Mutating an antibody against ketosteroid isomerase

The starting design is an antibody Fv whose heavy-chain loops lie across two helices and an adjoining loop of bacterial ketosteroid isomerase, with the light chain touching one edge of the site. All structures and outcomes here come from calculation, not experiment.

Target sequence: MRPMDQQTGIAENKQVVLDFYAAGERGDMDSCLALLADDVTWTNIGTTRFSGTYAGKQAVVEQLLGPLFGLLKEGIASTLESLVAEGDMVVALTRGRAETLDGRPYNNSYCQVMRIRNGQIAAVREYFDTALTNDVFGPG

Starting design: VH: EVQLVESGGGLVQPGGSLRLSCAASGFSLRFYRIHWVRQAPGKGLEWVGLIFPLEGEKIYDPKFQDRATISADNSKNTAYLQMNSLRAEDTAVYYCARIHNGVLSYWGQGTLVTVSS VL: DIQMTQSPSSLSASVGDRVTITCRASRDIKFNLNWYQQKPGKAPKVLIYYAKTLKEGVPSRFSGSGSGTDYTLTISSLQPEDFATYYCLQDRSSIYTFGQGTKVEIK

Here is the predicted structure of the unmutated complex.
């Protein structure tokens, strides 16, 4: 393997994550979901009502996004602040802006650790302010 | 670019039915609440209801609940408003709208429904 | 559901006038009150949301105030492009309610 192939691999992995957030920013959730592997695992840390591991793309949509977005006016608008990558791992630091149905802000901060496989996101482990989540939505 | 385009308006007789479409582009409709709002000629704005396709949730103003059905077809990125048992007072421009930054700010241009014998 | 009473239903004013429009909710809506401007043949345009937050790109002569059940839209110095109909909307409840509207006409 040439050194350029390793650097190109990291750059390609970062681009998958950039494309994911760009699609999310424009509201194109279907393109976001297309960048997830079918067997993706999504793990939210902690003991909130949204915490745990969602196995498979269908579970992410139906068991995480549905219940979460059902409490919000328009989902969560993400701002990507920085990326760090090593090997097949990309770490994104983001800020979310959201509003509950009755007008309360939900502006969390996220560290999303992503494993890239074959140009798709195969795993996400998400770290965030769980105290804010419980304050806004109640404990799990 | 986010756009909403209503269609399906026209002339209908009292007692008739009509289905209006709200075609969305620039976003995945199933992840957003789509609202329907109408305005009779020379009158104020009136909220009809909404659909949240992701959860299948539908909410109607009670005034319309027995005559209106809001639905969506995610494969066409389109929401629908079906109105039945139409009366002259249902003559209005019908808009669809979506929240952006916490407020209903993306609106279509509207489609006119005229209920006349 | 929540009823909204908007007043006045119409007013006549001259360029440069200060204009106030009020909305009263039937119960506390906790700042969940938005203001819209509508010109003939056009969809409504949001001016102010969450009672007093000015929408990006809206001129600073527009302001919102109030709390609880009573909310006010103020235009500090009316301009020719401000002759339009104005609506409040409450989004506190799952069922949204518009005020009846205020037509602002040139004197």
């Amino acid at each position: 393997m040439r050194p350029m192939d390793q650097q190109t691999g990291i750059a390609e992995n970062k681009q998958v994550v950039l494309d994911f957030y760009a699609a999310g920013e424009r509201g194109d959730m279907d393109s976001c979901l297309a960048l997830l592997a079918d067997d993706v695992t999504w793990t939210n840390i902690g003991t909130t009502r949204f915490s745990g591991t969602y196995a498979g793309k269908q579970a992410v949509v139906e068991q995480l996004l549905g219940p979460l977005f059902g409490l919000l006016k328009e989902g969560i608008a993400s701002t990507l602040e920085s990326l760090v990558a090593e090997g097949d791992m990309v770490v994104a630091l983001t800020r979310g802006r959201a509003e509950t149905l009755d007008g309360r802000p939900y502006n969390n901060s996220y560290c999303q650790v992503m494993r890239i496989r074959n140009g798709q996101i195969a795993a996400v482990r998400e770290y965030f302010d769980t105290a804010l989540t419980n304050d806004v939505f109640g404990p799990g | 670019e986010v756009q909403l385009v209503e269609s399906g308006g026209g002339l209908v007789q009292p007692g008739g039915s009509l289905r209006l479409s709200c075609a969305a582009s620039g976003f995945s409709l199933r992840f957003y609440r789509i609202h329907w709002v109408r305005q009779a000629p020379g009158k104020g704005l009136e909220w009809v209801g909404l659909i949240f396709p992701l959860e299948g949730e539908k909410i109607y103003d009670p005034k319309f609940q027995d005559r209106a059905t809001i639905s969506a077809d995610n494969s066409k990125n389109t929401a629908y408003l079906q109105m039945n048992s139409l009366r002259a007072e249902d003559t209005a421009v019908y808009y669809c709208a979506r929240i952006h930054n916490g407020v209903l700010s993306y609106w279509g241009q509207g489609t006119l429904v005229t209920v006349s014998s | 559901d929540i009823q909204m009473t908007q007043s006045p239903s119409s007013l006549s004013a001259s360029v440069g006038d200060r204009v106030t429009i009020t909305c009263r909710a039937s119960r506390d809506i906790k700042f969940n009150l938005n203001w819209y401007q509508q010109k003939p043949g056009k969809a409504p345009k949001v001016l102010i949301y969450y009672a007093k937050t000015l929408k990006e790109g809206v001129p600073s002569r527009f302001s919102g105030s109030g709390s609880g059940t009573d909310y006010t839209l103020t235009i500090s110095s009316l301009q020719p492009e401000d002759f339009a109909t104005y609506y409040c909307l409450q989004d506190r409840s799952s069922i949204y309610t518009f005020g009846q509207g205020t037509k602002v006409e040139i004197k």

Antibody residues carry H: for the heavy chain or L: for the light, numbered sequentially along each chain. Residues without a prefix are the target's.

H:F31, H:F52 and H:L54 cover a largely nonpolar patch formed by M29, L33, L65, G66, F69 and G70. Beside it, H:S28 and H:R30 engage D30. CDR-H3 runs along the loop bearing K73 and E74, while L:D91 pairs with K73 and L:R92 with D102. Each mutant is made from, and compared with, the best design so far, called the baseline.

What happens with D to W at position L:91?

Prediction: Computed binding goes down sharply. In the baseline, this CDR-L3 aspartate forms a salt bridge with K73. The mutant has no reliable pose, but trading a complementary charge for a bulky neutral ring is a plausible cause.

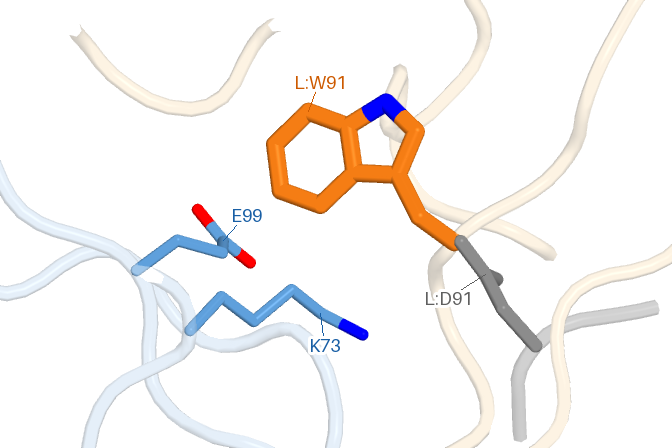
D to W at L:91 beside K73 and E99, with the old side chain gray, the new one orange and target residues blue. Dashes in these pictures mark polar contacts in a single prediction; the discussion ignores those that don't recur across predictions.

How does F to N at position H:31 fare together with N to S at position L:32?

Prediction: The pair is strongly disfavored by the calculation, which cannot place it with confidence. H:F31 in CDR-H1 rests against M29, L33 and F69, greasy neighbors poorly suited to a small polar amide. Serine may also fall short of the D102 backbone, which L:N32 hydrogen bonds from CDR-L1. Either change could be responsible.

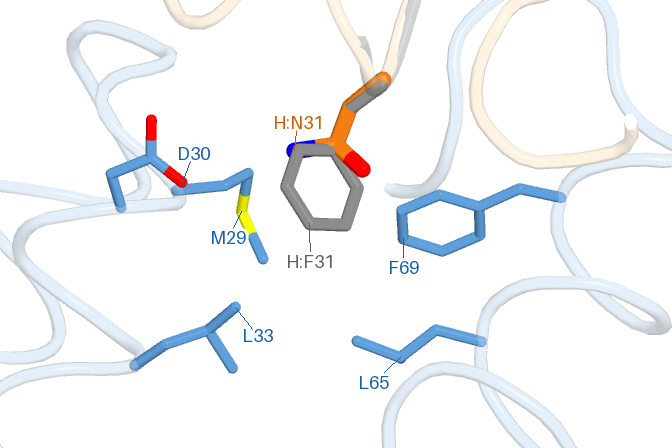
F to N at H:31, laid onto the baseline pose, near M29, L33 and F69.

What about F to H at position H:52 with N to Y at position H:101?

Prediction: The modelled interface deteriorates badly, leaving no trustworthy pose. H:F52 in CDR-H2 lies on F69 and G70, where histidine would offer a smaller, more polar face. H:N101 in CDR-H3 bonds to E74 through its backbone, and a tyrosine might crowd that close approach. The two effects cannot be separated.

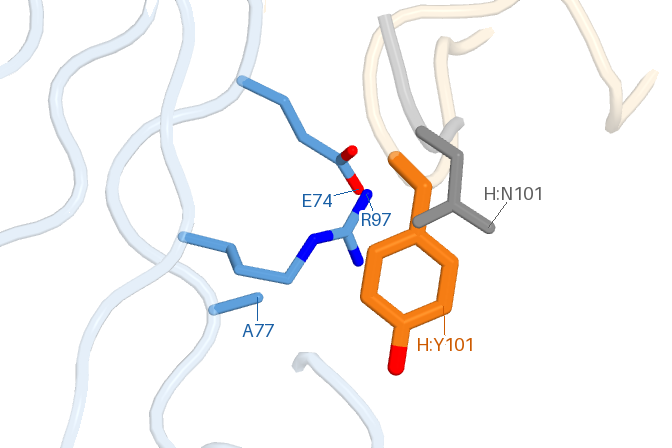
N to Y at H:101, with E74, A77 and R97.

Does R to S at position H:98 make a difference?

Prediction: Predicted binding is greatly reduced, and the placement becomes uncertain. This arginine at the base of CDR-H3 only grazes E74, so direct contacts do not explain the loss. It may support the loop's shape or supply useful positive charge near the glutamate.

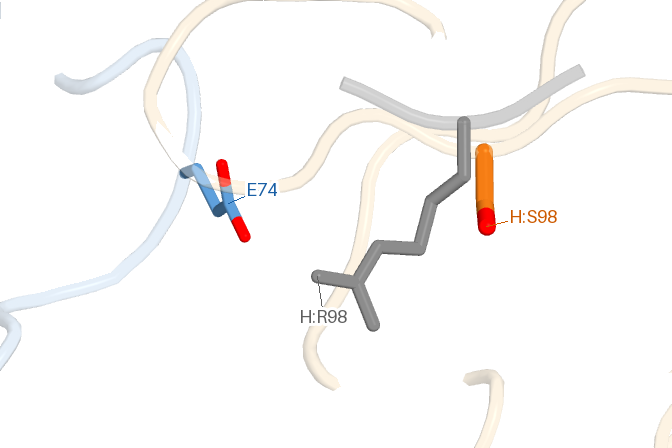
R to S at H:98, next to E74.

What does G to F at position H:102 do?

Prediction: The modelled interface improves. The glycine in CDR-H3 offers backbone hydrogen bonds to K73 and E74. Phenylalanine keeps the one to E74 and lays its ring against E74 and the strand residues R97, A98 and E99. Even charged residues have nonpolar stems, and covering them apparently outweighs losing the K73 bond and one from H:R33 to the F69 backbone. This mutant becomes the baseline.

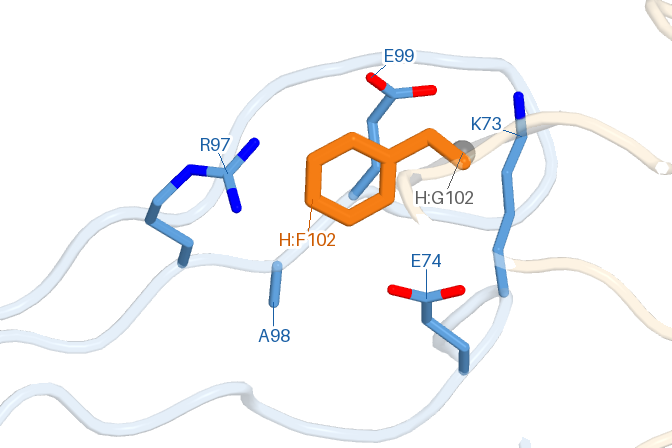
G to F at H:102, among K73, E74, R97, A98 and E99.

How does the calculation treat F to L at position H:31 plus E to D at position H:55?

Prediction: Computed binding falls steeply, with no dependable pose. Both changes look conservative, yet both shrink a contacting side chain. Leucine may not span M29, L33 and F69 as the ring does, and aspartate has less reach than the CDR-H2 glutamate that touches G66. Neither is tested alone.

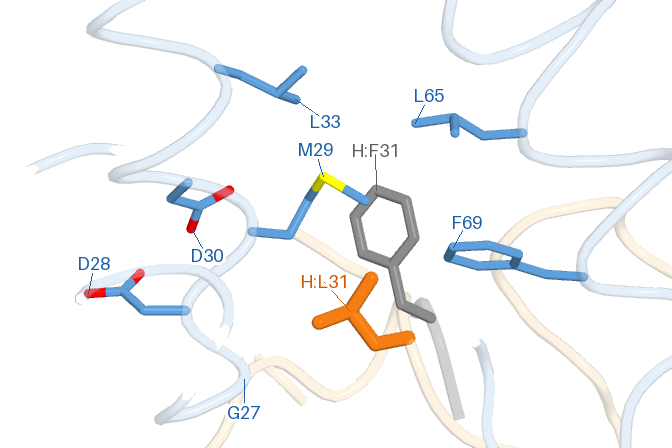
F to L at H:31, facing M29, L33, L65 and F69.

What follows from S to P at position H:28 and Y to P at position H:32?

Prediction: The mutant is heavily disfavored and finds no convincing placement. H:S28 hydrogen bonds with G27, M29 and D30, while H:Y32 leans on G27 and E74. Proline has no backbone NH to donate and restricts the chain, so these substitutions could both remove contacts and distort CDR-H1.

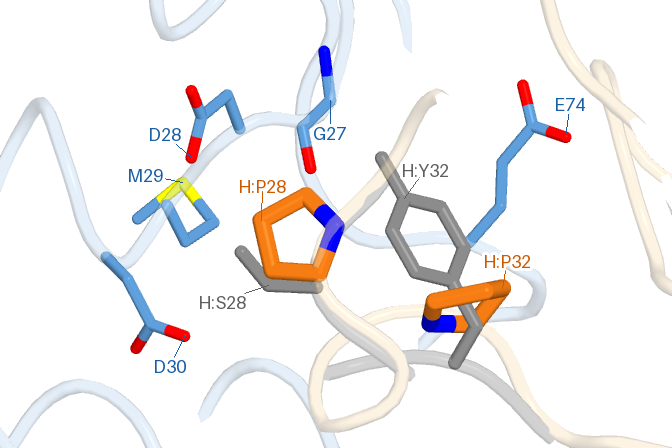
S to P at H:28 and Y to P at H:32, laid onto the baseline pose, near G27, M29, D30 and E74.

What comes of E to Y at position H:55 alongside N to Y at position L:32?

Prediction: Predicted binding is much reduced. H:E55 sits against G66, and L:N32 now only brushes K73, D102 and G103. Large rings might not fit at these edges, but without a credible pose for the mutant, the cause stays open.

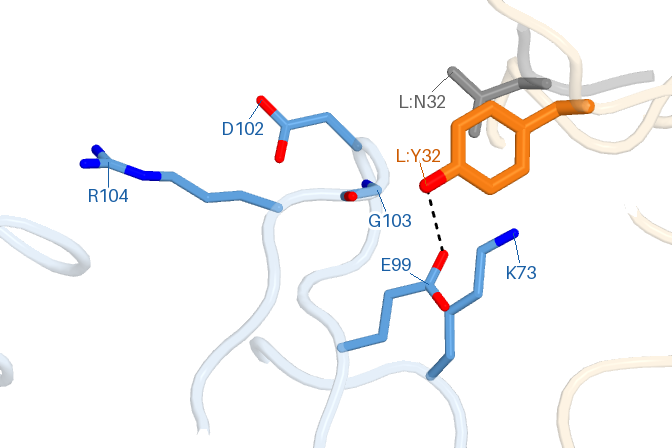
N to Y at L:32, near K73, E99, D102 and G103.

How does L to M at position H:54 compare?

Prediction: Computed binding goes down. Methionine keeps this CDR-H2 leucine's contacts with G66 and F69 and adds L65, and H:R33 regains its bond to the F69 backbone. However, H:F27 comes away from G27, and H:S28 loses its bonds to the G27 and M29 backbone. The longer, more flexible side chain may shift the antibody's seating, though the contacts alone do not settle why it fares worse.

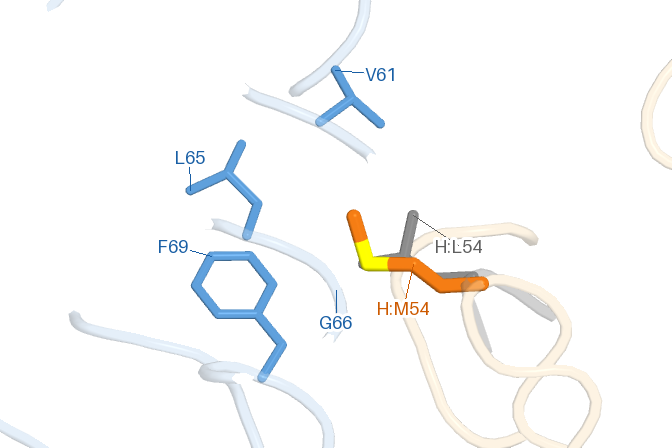
L to M at H:54, with V61, L65, G66 and F69.

What is the effect of F to W at position H:31 combined with N to G at position H:101?

Prediction: The pair is favored by the calculation. Tryptophan retains M29, L33 and F69, extends to L65 and hydrogen bonds to D30, fitting for a broad ring with an NH at the edge of a greasy patch. Glycine preserves the backbone bond to E74, which needs no side chain.

Elsewhere, H:Y32 bonds to the G27 backbone, H:R33 meets L101 and L:N32 bonds to the D102 backbone. The H:F27 and H:S28 contacts lost in the previous mutant go here too, so they seem dispensable. Credit cannot be divided between the mutations, and both are carried forward.

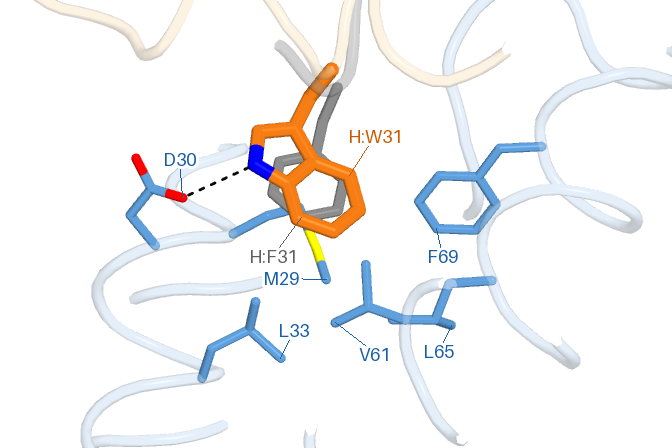
F to W at H:31, among M29, D30, L33, L65 and F69.

Where do L to D at position H:54 and F to V at position H:102 lead?

Prediction: The modelled interface deteriorates severely, and no pose is reliable. Aspartate would put a charge against G66 and F69, where leucine sits. Valine probably cannot cover the stretch from K73 and E74 to R97, A98 and E99 as phenylalanine does. Either or both may matter.

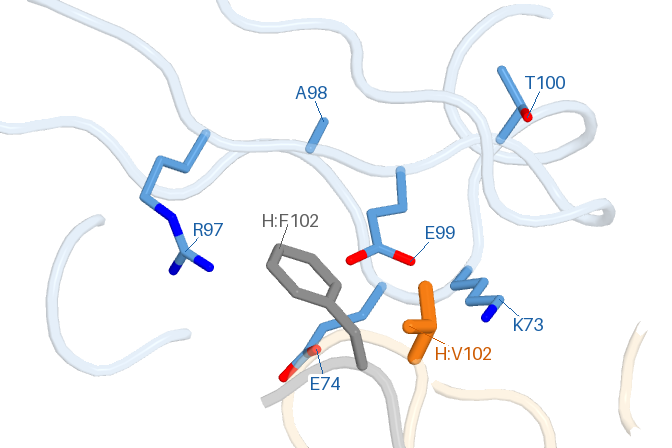
F to V at H:102, laid onto the baseline pose, near E74, R97, A98 and E99.

And S to N at position H:28?

Prediction: Predicted binding is essentially unchanged. Serine hydrogen bonds to D30, whereas asparagine rests against it and bonds to the backbone of M29 and D30. Meanwhile H:Y32 loses its G27 bond and H:R33 leaves L101. The exchange seems to balance, suggesting that either small polar residue serves. The baseline keeps serine.

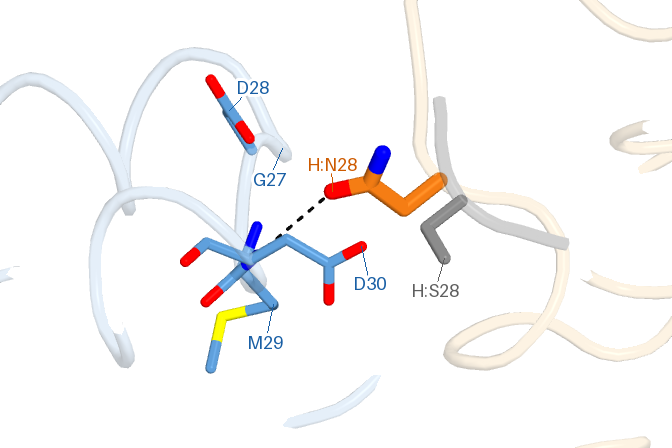
S to N at H:28, beside G27, M29 and D30.

What results from R to H at position H:33 with S to T at position L:94?

Prediction: Computed binding goes up. In CDR-H1, histidine keeps arginine's bonds to the G70 and L72 backbone and its contact with L101, and also settles against G70. A compact ring may do this job with less flexibility to give up. In CDR-L3, serine makes no lasting contact, but threonine, larger by a methyl group, touches L101 and D102.

H:Y32, H:F52 and H:L54 pick up E74, G66 and V61 respectively, while H:F102 leaves E99 and both L:N32 and L:R92 lose their bonds to the D102 backbone. The mutations enter the baseline together, their separate shares unknown.

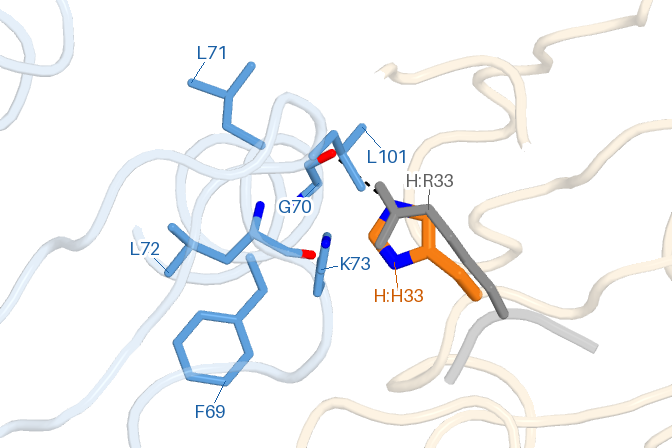
R to H at H:33, with G70, L72 and L101.

How do Y to D at position H:32 and R to K at position L:92 turn out?

Prediction: The calculation disfavors them by a wide margin. Aspartate gives up tyrosine's bond to the G27 backbone and its contact with E74, which it may also repel. Lysine trades arginine's hold on G103 for a bond to the D102 backbone. The baseline's salt bridge from H:R98 to E74 disappears, as do hydrogen bonds from L:N32 to E99 and L:D91 to K73. Both chains are disturbed, so neither mutation can be singled out.

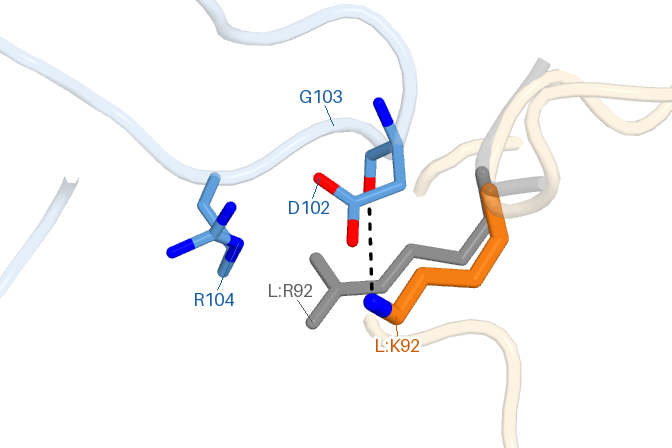
R to K at L:92, beside D102, G103 and R104.

What happens when F to V at position H:52 accompanies I to P at position H:59?

Prediction: Predicted binding is sharply reduced. Phenylalanine covers G66, F69 and G70, but valine reaches only G70. Glycines leave a helix surface exposed, which probably suits a flat ring. Proline loses isoleucine's faint touch on L101 and may strain CDR-H2, so it could share the blame. The H:R30 salt bridge with D30 also goes.

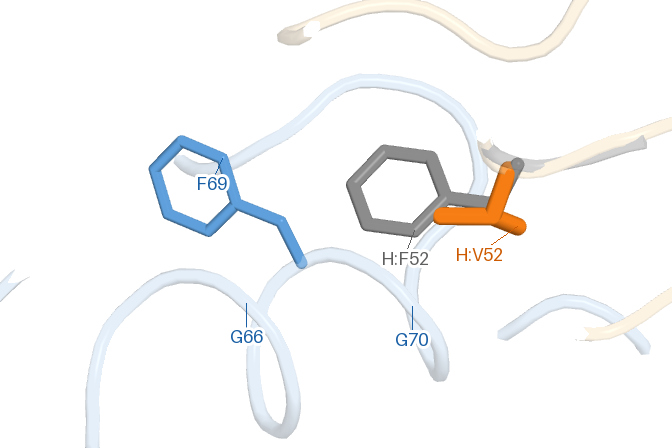
F to V at H:52, facing G66, F69 and G70.

What does E to I at position H:55 bring?

Prediction: Computed binding stays about level. Glutamate touches G66 and P67, and isoleucine keeps only G66. H:F102 regains E99, while H:Y32 and H:R98 lose their hold on E74. Negative charge appears unnecessary here, and the baseline retains glutamate.

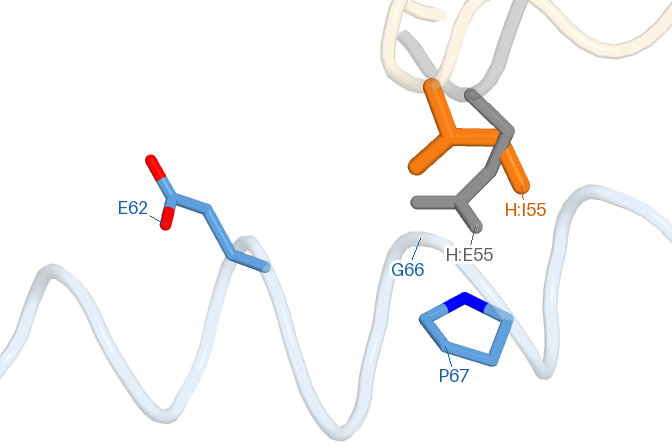
E to I at H:55, near E62, G66 and P67.

The best design overall carries G to F at H:102, F to W at H:31, N to G at H:101, R to H at H:33 and S to T at L:94. Its modelled interface is confident, and its predicted binding is far better than that of the start.

Final design: VH: EVQLVESGGGLVQPGGSLRLSCAASGFSLRWYHIHWVRQAPGKGLEWVGLIFPLEGEKIYDPKFQDRATISADNSKNTAYLQMNSLRAEDTAVYYCARIHGFVLSYWGQGTLVTVSS VL: DIQMTQSPSSLSASVGDRVTITCRASRDIKFNLNWYQQKPGKAPKVLIYYAKTLKEGVPSRFSGSGSGTDYTLTISSLQPEDFATYYCLQDRSTIYTFGQGTKVEIK

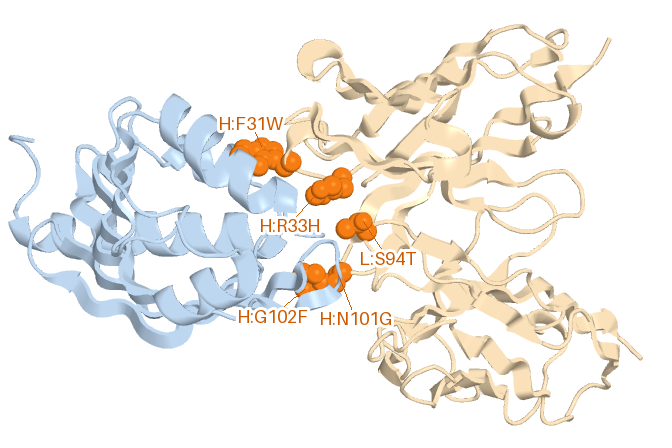
The whole final complex, with the target pale blue, the antibody pale orange and side chains that differ from the start as orange spheres.

What does this target want from a binder?

The predictions favor broad aromatic side chains at the main contacts: tryptophan at H:31 on the M29, L33 and F69 patch, phenylalanine at H:52 over the helix glycines, and phenylalanine at H:102 against E74, R97 and A98. Only the benefit at H:102 is shown in isolation. Around them, they favor leucine at H:54, tyrosine at H:32, glycine at H:101, and histidine at H:33 bonding to the target's backbone, paired with threonine at L:94.

They also favor keeping the charge pairs of L:D91 with K73, H:R98 with E74 and H:R30 with D30, though H:R30 is never mutated. There is some latitude at H:28, for serine or asparagine, and at H:55, for glutamate or isoleucine.

The calculation disfavors tryptophan at L:91, serine at H:98 and methionine at H:54. On the less certain evidence of paired mutations, it also argues against shrinking the aromatic residues, adding aspartate at H:32 or H:54, placing tyrosine at H:101 or L:32, and introducing proline into the contacting loops.